Side-chain replacements in a minibinder against a bdelloid G domain-containing protein

The target was a G domain-containing protein from Bdelloidea, or possibly one domain of it, with the sequence: MAAFLPFVPIAHRLVEALVGGLSSIQQPDDSVETVRLRQELAQYRQQHAELLERFDSLSKKLQREKIESFEDLEKQDKEAKKVLITLAQQTKPVQMIGINIGLFGLTSTGKSTMLNALLGQKVADTGVGETTTKITSYNGTKFILWDVPGRNDEVSYLSMEYISFFKGLSRRLILIQSTVKENSSMMKLLDEIGLHYDIVFNKFDKVEPEEQEAVKNQIQSEIKKIGLKGVDKVYFVSAKNPKMFDDWLTMVNALTN

The starting design was a 63-residue minibinder with the sequence: MTDKEKIISLAQKILKKGGIKLAAMLNPLVQIILKLIDNPKSKKRYKKAIKILEEILEEIENQ

In silico complex, binder last:
């Protein structure tokens, strides 16, 4: 295992660079701007430290309460939910270049097949038993695709780093294969922090043709019943057989535009 | 590539190779660097910051 870079020395090096060696020679006509930038740096550092402390305190509270998902939090501790939403609102998105698409969902939804089909090449092992718990990126021609693993402990995503990452994505694709409830906890989290997403019903070829319209109506009804506010589009596709349903091309075109 | 694009590209590479936790911890400083680019009088400071981001990335890649 490679050694970590210590965060404190790294942050210190960047702070020293940004203040421009304020112990170094500065021109008098630059002093107003230098003071403003130093004040801005101090303000960011203070706000960031406070944000991290509050996230840590929240994380410890959720652990003591044995909360394992956003749905657990929503049901069991509405005050902690309010704290989370406040902290998430204060969390700035990580910066990314180009179109960055997050693919959310459990392995059972055919996520590896979806990754390969979207990228047009085999990049993810479809039979890997030891699925990584890390967020992994794959470079496509017109976008970068981020594999956001499904986790038994979704509460680990209620942290500053993951919320900052979710906010930095251009689009969020939420994979399901039968019902909206399969990933409703993540969708509710995205709703509460003001993020939008598309629902991608994969393996739609497993639905009998005569039932397909009924399933589409059921999904829309579930969206309304659960009260999901951030749903932009709903696509019905088969990653295994992309040409089988028109929604595949519609989806891919939307991702690159 | 503009200096803005270079800083964002470096931050994204740090995300990919150094992980989400490191990227999120550096993100407030990256935001400040991006603000400095809008001010021509800050050129020396943001160029030093770019060099340090490059060094961080190199350290990650050598680990």
């Amino acid at each position: 295992m490679a050694a970590f870079l210590p965060f404190v020395p790294i942050a210190h090096r960047l702070v020293e660079a940004l203040v421009g060696g304020l112990s170094s020679i500065q021109q008098p006509d630059d002093s107003v701007e230098t003071v403003r930038l130093r004040q801005e740096l101090a303000q960011y550092r203070q706000q960031h430290a406070e944000l991290l402390e509050r996230f840590d305190s929240l994380s410890k509270k959720l652990q003591r309460e044995k909360i394992e998902s956003f749905e657990d939090l929503e049901k069991q501790d509405k005050e902690a939910k309010k704290v989370l939403i406040t902290l998430a609102q204060q969390t700035k998105p990580v910066q990314m270049i180009g179109i960055n698409i997050g693919l959310f969902g459990l392995t059972s939804t055919g996520k590896s097949t979806m990754l390969n089909a979207l990228l047009g090449q085999k990049v993810a092992d479809t039979g890997v038993g030891e699925t990584t718990t890390k967020i992994t990126s794959y470079n496509g021609t017109k976008f970068i695709l981020w594999d956001v693993p499904g986790r038994n402990d979704e509460v680990s995503y209620l942290s500053m780093e993951y919320i900052s990452f979710f906010k930095g994505l251009s689009r969020r694709l939420i994979l399901i294969q039968s019902t909206v409830k399969e990933n409703s906890s993540m969708m509710k989290l995205l709703d509460e922090i003001g993020l939008h997403y598309d629902i991608v019903f994969n393996k739609f070829d497993k639905v009998e043709p005569e039932e397909q319209e009924a399933v589409k109506n059921q999904i829309q009804s579930e969206i309304k019943k659960i009260g999901l506010k951030g749903v932009d589009k709903v696509y019905f596709v088969s990653a295994k057989n992309p040409k089988m349903f028109d929604d595949w091309l519609t989806m891919v075109n939307a991702l690159t535009n | 590539m503009t200096d803005k694009e270079k800083i964002i590209s470096l931050a994204q590479k740090i995300l990919k190779k150094g992980g989400i936790k490191l990227a999120a911890m550096l993100n407030p400083l990256v935001q400040i660097i991006l603000k400095l680019i809008d001010n021509p009088k800050s050129k020396k400071r943001y160029k030093k910051a770019i060099k340090i981001l490059e060094e961080i990335l190199e350290e990650i890649e050598n680990q």

The site had two main parts. Target helices presented a hydrophobic surface, including F7, I10, L14, L18, L41 and Y44, bordered by the charged R13, E33 and E40. Beside it lay the target loop from K92 to I97, strands bearing N100, S137, N139 and W146, and a helix bearing E161 and F165. The binder's first helix met the loop and strands, its third met the hydrophobic surface, and its second spanned both parts.

All structures and outcomes described here were computed predictions, untested by experiment. Each step made one or more replacements in the current lead, the best design up to that point, and was judged against it.

Step 1. Replacing N with H at binder position 27 was predicted to weaken binding. In the second helix, N27 had hydrogen bonded to the backbone of target K92 and P93 and rested on V94. Histidine bonded to P93 and Q95 instead, while binder I8 lost target Q95 and M96, and binder Q31 lost target K92. The ring may have fitted against this loop at its neighbours' expense, and the starting design was retained.

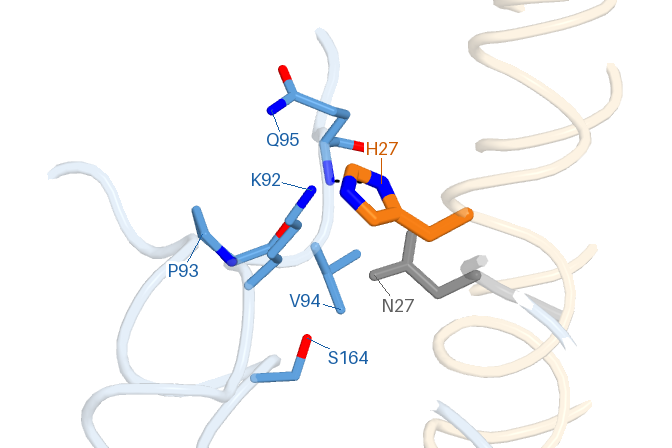
N to H at binder position 27, with the old side chain in gray, the new one in orange and target residues, including K92, P93, V94 and Q95, in blue. Here and below, any dashes link polar atoms that lie close in one sampled model; a bond that most other predictions lack is treated as absent in the text.

Step 2. For A to I at position 24, the computed verdict was poorer binding. This second-helix alanine had touched only target E161, whereas isoleucine also reached V94, M160 and S164. However, binder N27 and R45 lost their hydrogen bonds to the backbone of target K92 and L18, respectively. The branched side chain perhaps pushed the binder out of its best fit, and it was not kept.

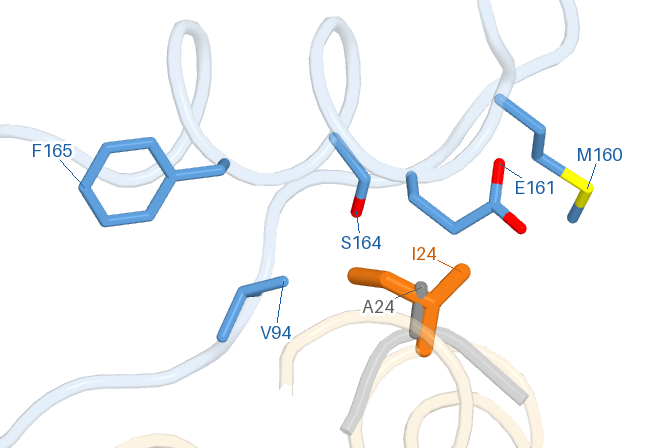
A to I at binder position 24, beside target V94, M160, E161 and S164.

Step 3. Taken alone, K to Q at position 16 gave a variant expected to bind more tightly than the current lead. In the first helix, lysine had lain against target S137 and W146 and hydrogen bonded to N139. Glutamine preserved these contacts and added a hydrogen bond to S137. An amide can both donate and accept hydrogen bonds, which probably suited these neutral polar partners. Q16 was carried forward.

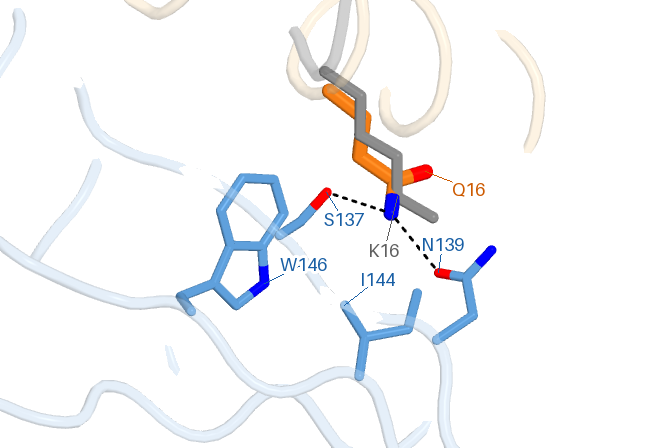
K to Q at binder position 16, with target S137, N139, I144 and W146.

Step 4. Changing A to W at position 49 was predicted to make binding much weaker. The third-helix alanine had sat against target L18, and tryptophan extended to target L22 as well. In the second helix, binder L26 exchanged target I10 for L14, and binder P28 lost target H48. The indole was plausibly too large to fit without disturbing that helix, and alanine stayed.

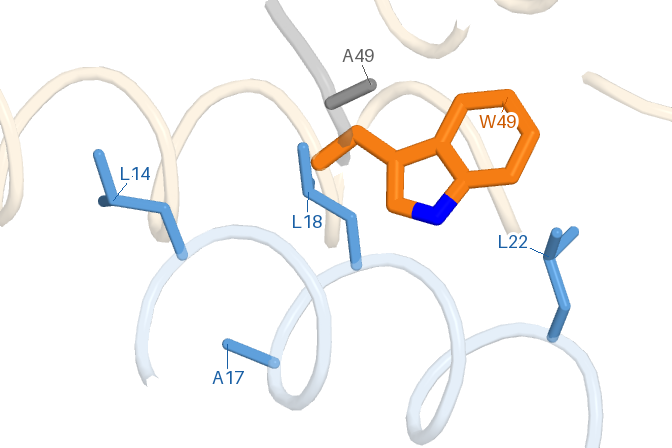
A to W at binder position 49, near target L14, A17, L18 and L22.

Step 5. For Q to E at position 16, M to L at 25, L to A at 26 and I to F at 32 together, the modelled verdict was far poorer binding. Q16 had bonded to the target strands, while the other residues had covered target F7, I10, L41, Y44 and L52. The variant could not be placed reliably on the target, so its contacts offered no explanation and no single replacement could be blamed. All were discarded.

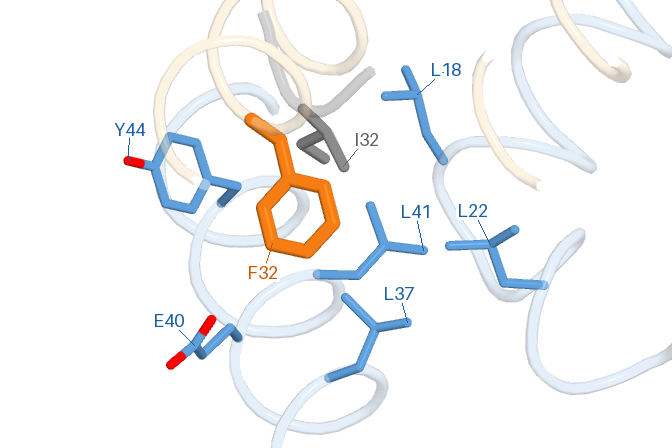
I to F at binder position 32, with target L37, E40, L41 and Y44.

Step 6. On its own, I to V at position 52 was expected to give tighter binding than the current lead. Valine, shorter by a methylene group, kept this third-helix position against target R13 and L14. Elsewhere, binder M25 reached target H48 and binder Q31 bonded to target Q95, although binder I8, L15 and L22 each lost some packing. The smaller residue may have let the helices settle better, but these mixed changes gave no clear cause. V52 was adopted.

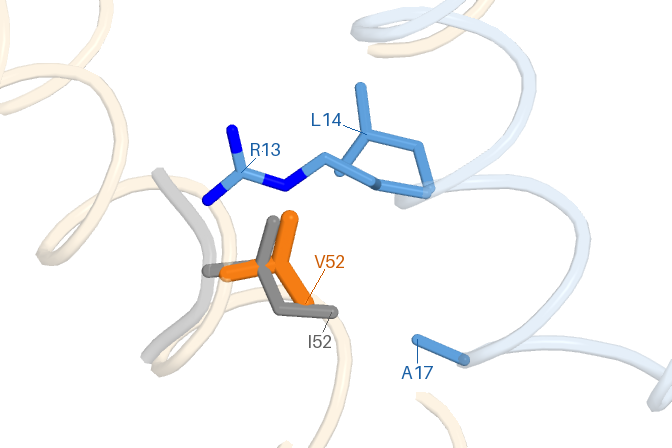
I to V at binder position 52, beside target R13, L14 and A17.

Step 7. Introducing A to S at position 24 was predicted to loosen binding. Serine touched target E161, as alanine had, but formed no hydrogen bond to the target. Binder K21 lost target E161, and binder M25 lost target H48 and L52. A hydroxyl without a partner may have been costly in this setting, and the current lead stood.

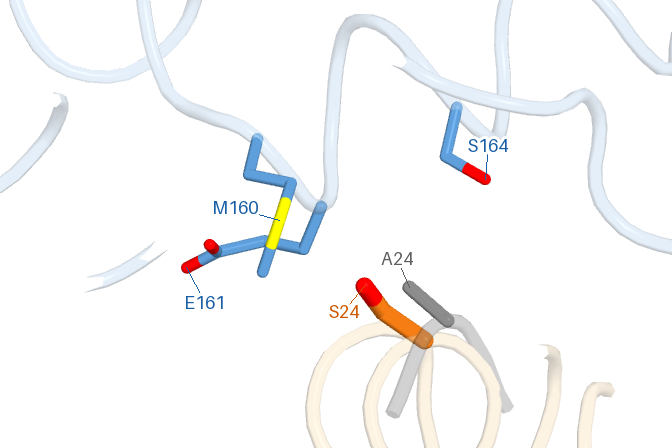
A to S at binder position 24, near target M160, E161 and S164.

Step 8. The computed verdict on Q to N at position 12 was much weaker binding. From the first helix, glutamine had hydrogen bonded to target N100 and the I97 backbone while lying against M96, I97 and I144. Asparagine retained only packing against I97. Since both residues carry an amide, the loss most likely reflected the shorter reach. Q12 was retained.

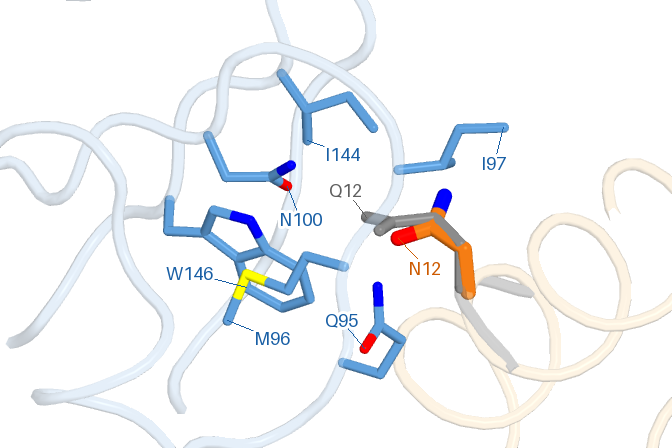
Q to N at binder position 12, with target M96, I97, N100 and I144.

Step 9. Taken together, A to S at position 24, N to H at 27 and L to F at 29 gave a variant expected to bind more tightly than the current lead. In the second helix, F29 kept leucine's contacts with target A11 and L14, gave up Y44 and reached V15, L41 and R45. Binder S24 now hydrogen bonded to target H48, while binder H27 leaned on target K92 without asparagine's bonds to the loop backbone. S24 and H27 had each been unfavourable alone, so the aromatic ring may have seated the helix where serine could find a partner. F29 was never tested separately, however, and the credit belonged to the combination, which was carried forward.

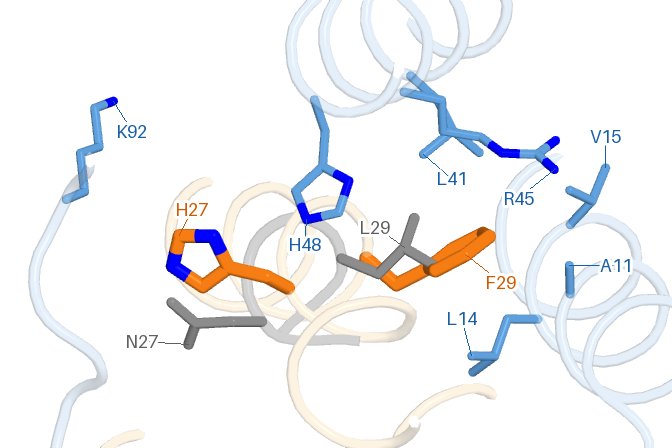
L to F at binder position 29 and N to H at 27, with target A11, L14, V15, L41, R45 and K92.

Step 10. Replacing M with E at position 25 was predicted to weaken binding. This second-helix methionine had covered target F7 and I10, whereas glutamate only grazed A11 and H48. Binder K21 and I60 also lost target F7 and L5, respectively. A carboxylate was probably a poor match for this nonpolar patch, and methionine remained.

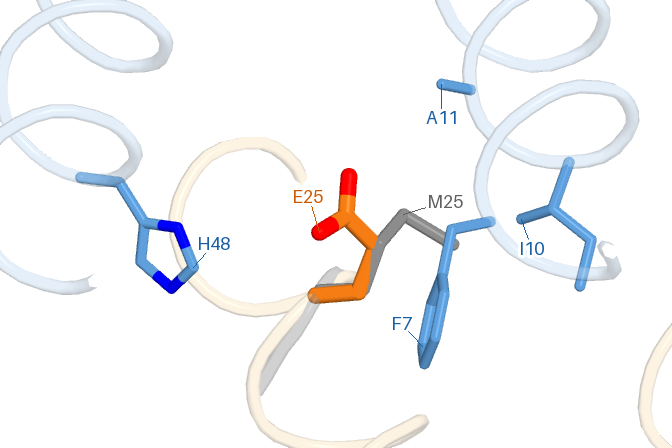
M to E at binder position 25, near target F7, I10, A11 and H48.

Step 11. For I to L at position 20, the modelled verdict was essentially steady binding. Early in the second helix, both isomers rested on target E161 and Y162. Leucine also touched F165, and binder R45 gained packing against target L18, without evident benefit. The position appeared to accept either hydrophobic shape, and I20 stayed.

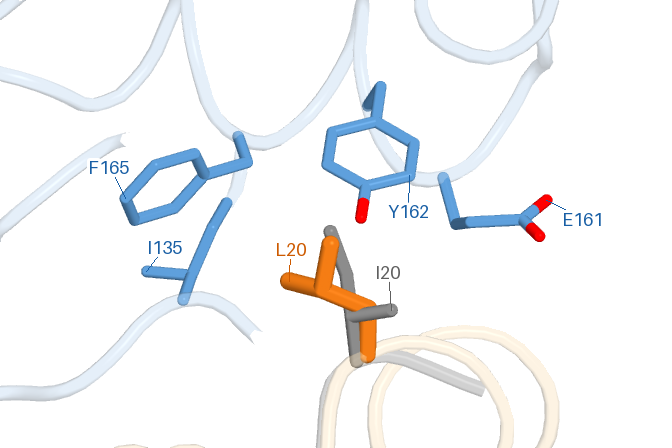
I to L at binder position 20, with target I135, E161, Y162 and F165.

Step 12. A variant combining Q to K at position 16, M to D at 25, F to L at 29 and Q to E at 63 was expected to bind far less tightly than the current lead. No dependable arrangement of the complex emerged. The set reversed two adopted replacements, altered the terminal residue that had bonded to the backbone of target F4, and put an acid where methionine had covered target F7 and I10. That acid recalled step 10, but the effects could not be separated. None was kept.

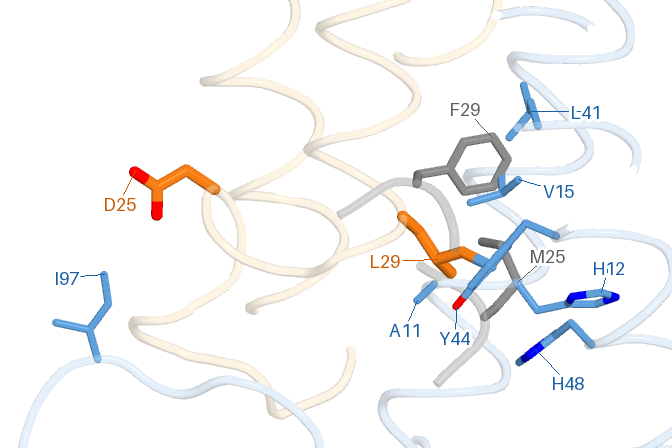
F to L at binder position 29 and M to D at 25, with target A11, V15, L41, Y44 and H48.

Step 13. Introducing I to V at position 32, L to N at 36, S to N at 42 and Y to I at 46 was predicted to tighten binding. In the second helix, V32 held target L41 and Y44 but released L18, L37 and E40, while binder N36 kept target L37 and added hydrogen bonds to R36 and E40. In the third helix, N42 bonded to target E33, which serine had only brushed, and neither residue at position 46 made lasting target contact. The amides plausibly suited this charged rim, although no replacement was isolated. All four were adopted.

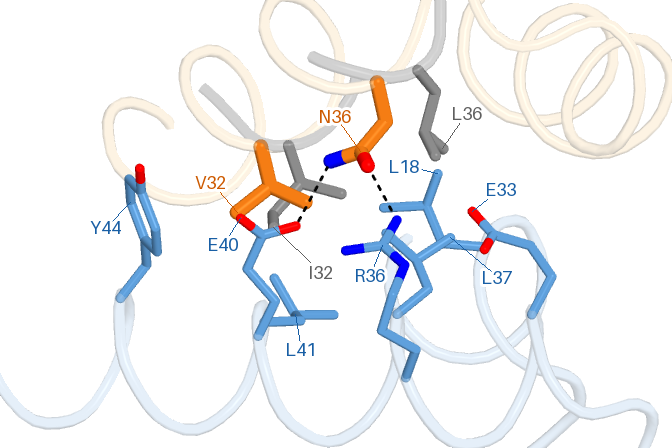
I to V at binder position 32 and L to N at 36, beside target R36, L37, E40, L41 and Y44.

Step 14. The computed verdict on Q to M at position 63 was little change in binding. The terminal glutamine had rested on target F4, whereas methionine found no stable partner, and binder E59 lost target L5. These peripheral contacts apparently contributed little, and the current lead was unchanged.

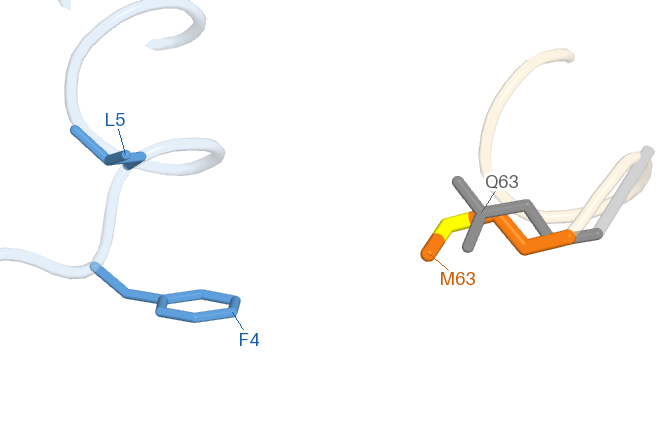
Q to M at binder position 63, near target F4 and L5.

Step 15. Taken together, K to G at position 35, N to S at 36 and E to W at 55 gave a variant expected to bind much less tightly than the current lead. Glycine lost lysine's salt bridge to target E40 and hydrogen bond to Y44. Serine gave up the bonds to target R36 and E40, and tryptophan traded a salt bridge with target R13 for packing on L14. The binder also shifted on the target. Lost polar pairing and glycine's low helix propensity could both have contributed, and the set was discarded.

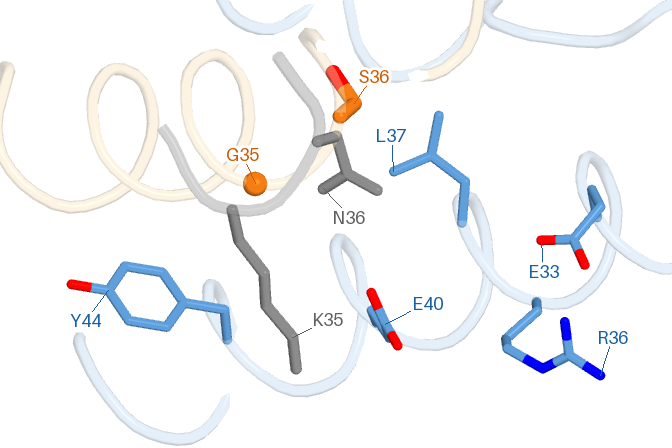
N to S at binder position 36 and K to G at 35, with target R36, L37, E40 and Y44.

Step 16. Introducing Q to E at position 12, L to D at 15 and K to R at 21 was predicted to weaken binding greatly. Binder Q12 had bonded to target I97 and N100, binder L15 had covered target W146 and F165, and binder K21 had touched target F7. The variant's placement was too uncertain to assign new contacts. Losing an amide donor and setting an acid against aromatic rings were possible causes, though neither was tested alone. These replacements were not kept.

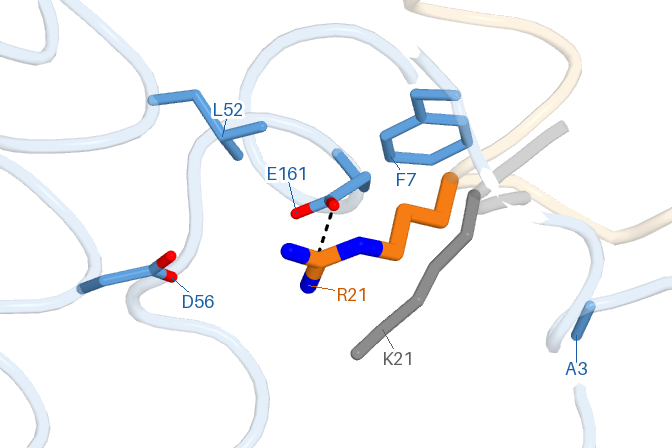
K to R at binder position 21, with target A3, F7, L52, D56 and E161.

The best design overall came from step 13 and was predicted to bind far better than the start. It carried Q16, S24, H27, F29, V32, N36, N42, I46 and V52, giving the sequence: MTDKEKIISLAQKILQKGGIKLASMLHPFVQVILKNIDNPKNKKRIKKAIKVLEEILEEIENQ

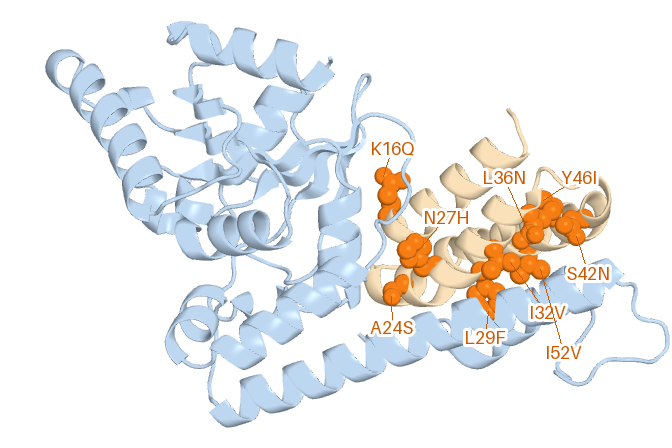
The final complex, with the target in pale blue, the binder in pale orange and side chains that differ from the start as orange spheres.

Overall, the predictions favoured a hydrophobic centre flanked by well-placed polar groups. On the binder's first helix, they preferred glutamine at 12 and 16 to hydrogen bond with the target's loop and strands, alongside L15 against its aromatic residues. On the second, they accepted isoleucine or leucine at 20 and favoured nonpolar M25 over target F7 and I10, with F29 among the target helices as part of a set with S24 and H27. The target's charged rim was best matched by a design with binder K35, N36 and N42 facing target E33, R36 and E40, next to a compact binder V32, and with binder E55 and E59 pairing with target R13. Small nonpolar residues were preferred at binder positions 49 and 52, while position 63 seemed to matter little. The predictions argued against bulk at 24 or 49, a shorter amide at 12, an acid at 25, S24 or H27 introduced alone, and removing the polar pairings at 35, 36 and 55 together.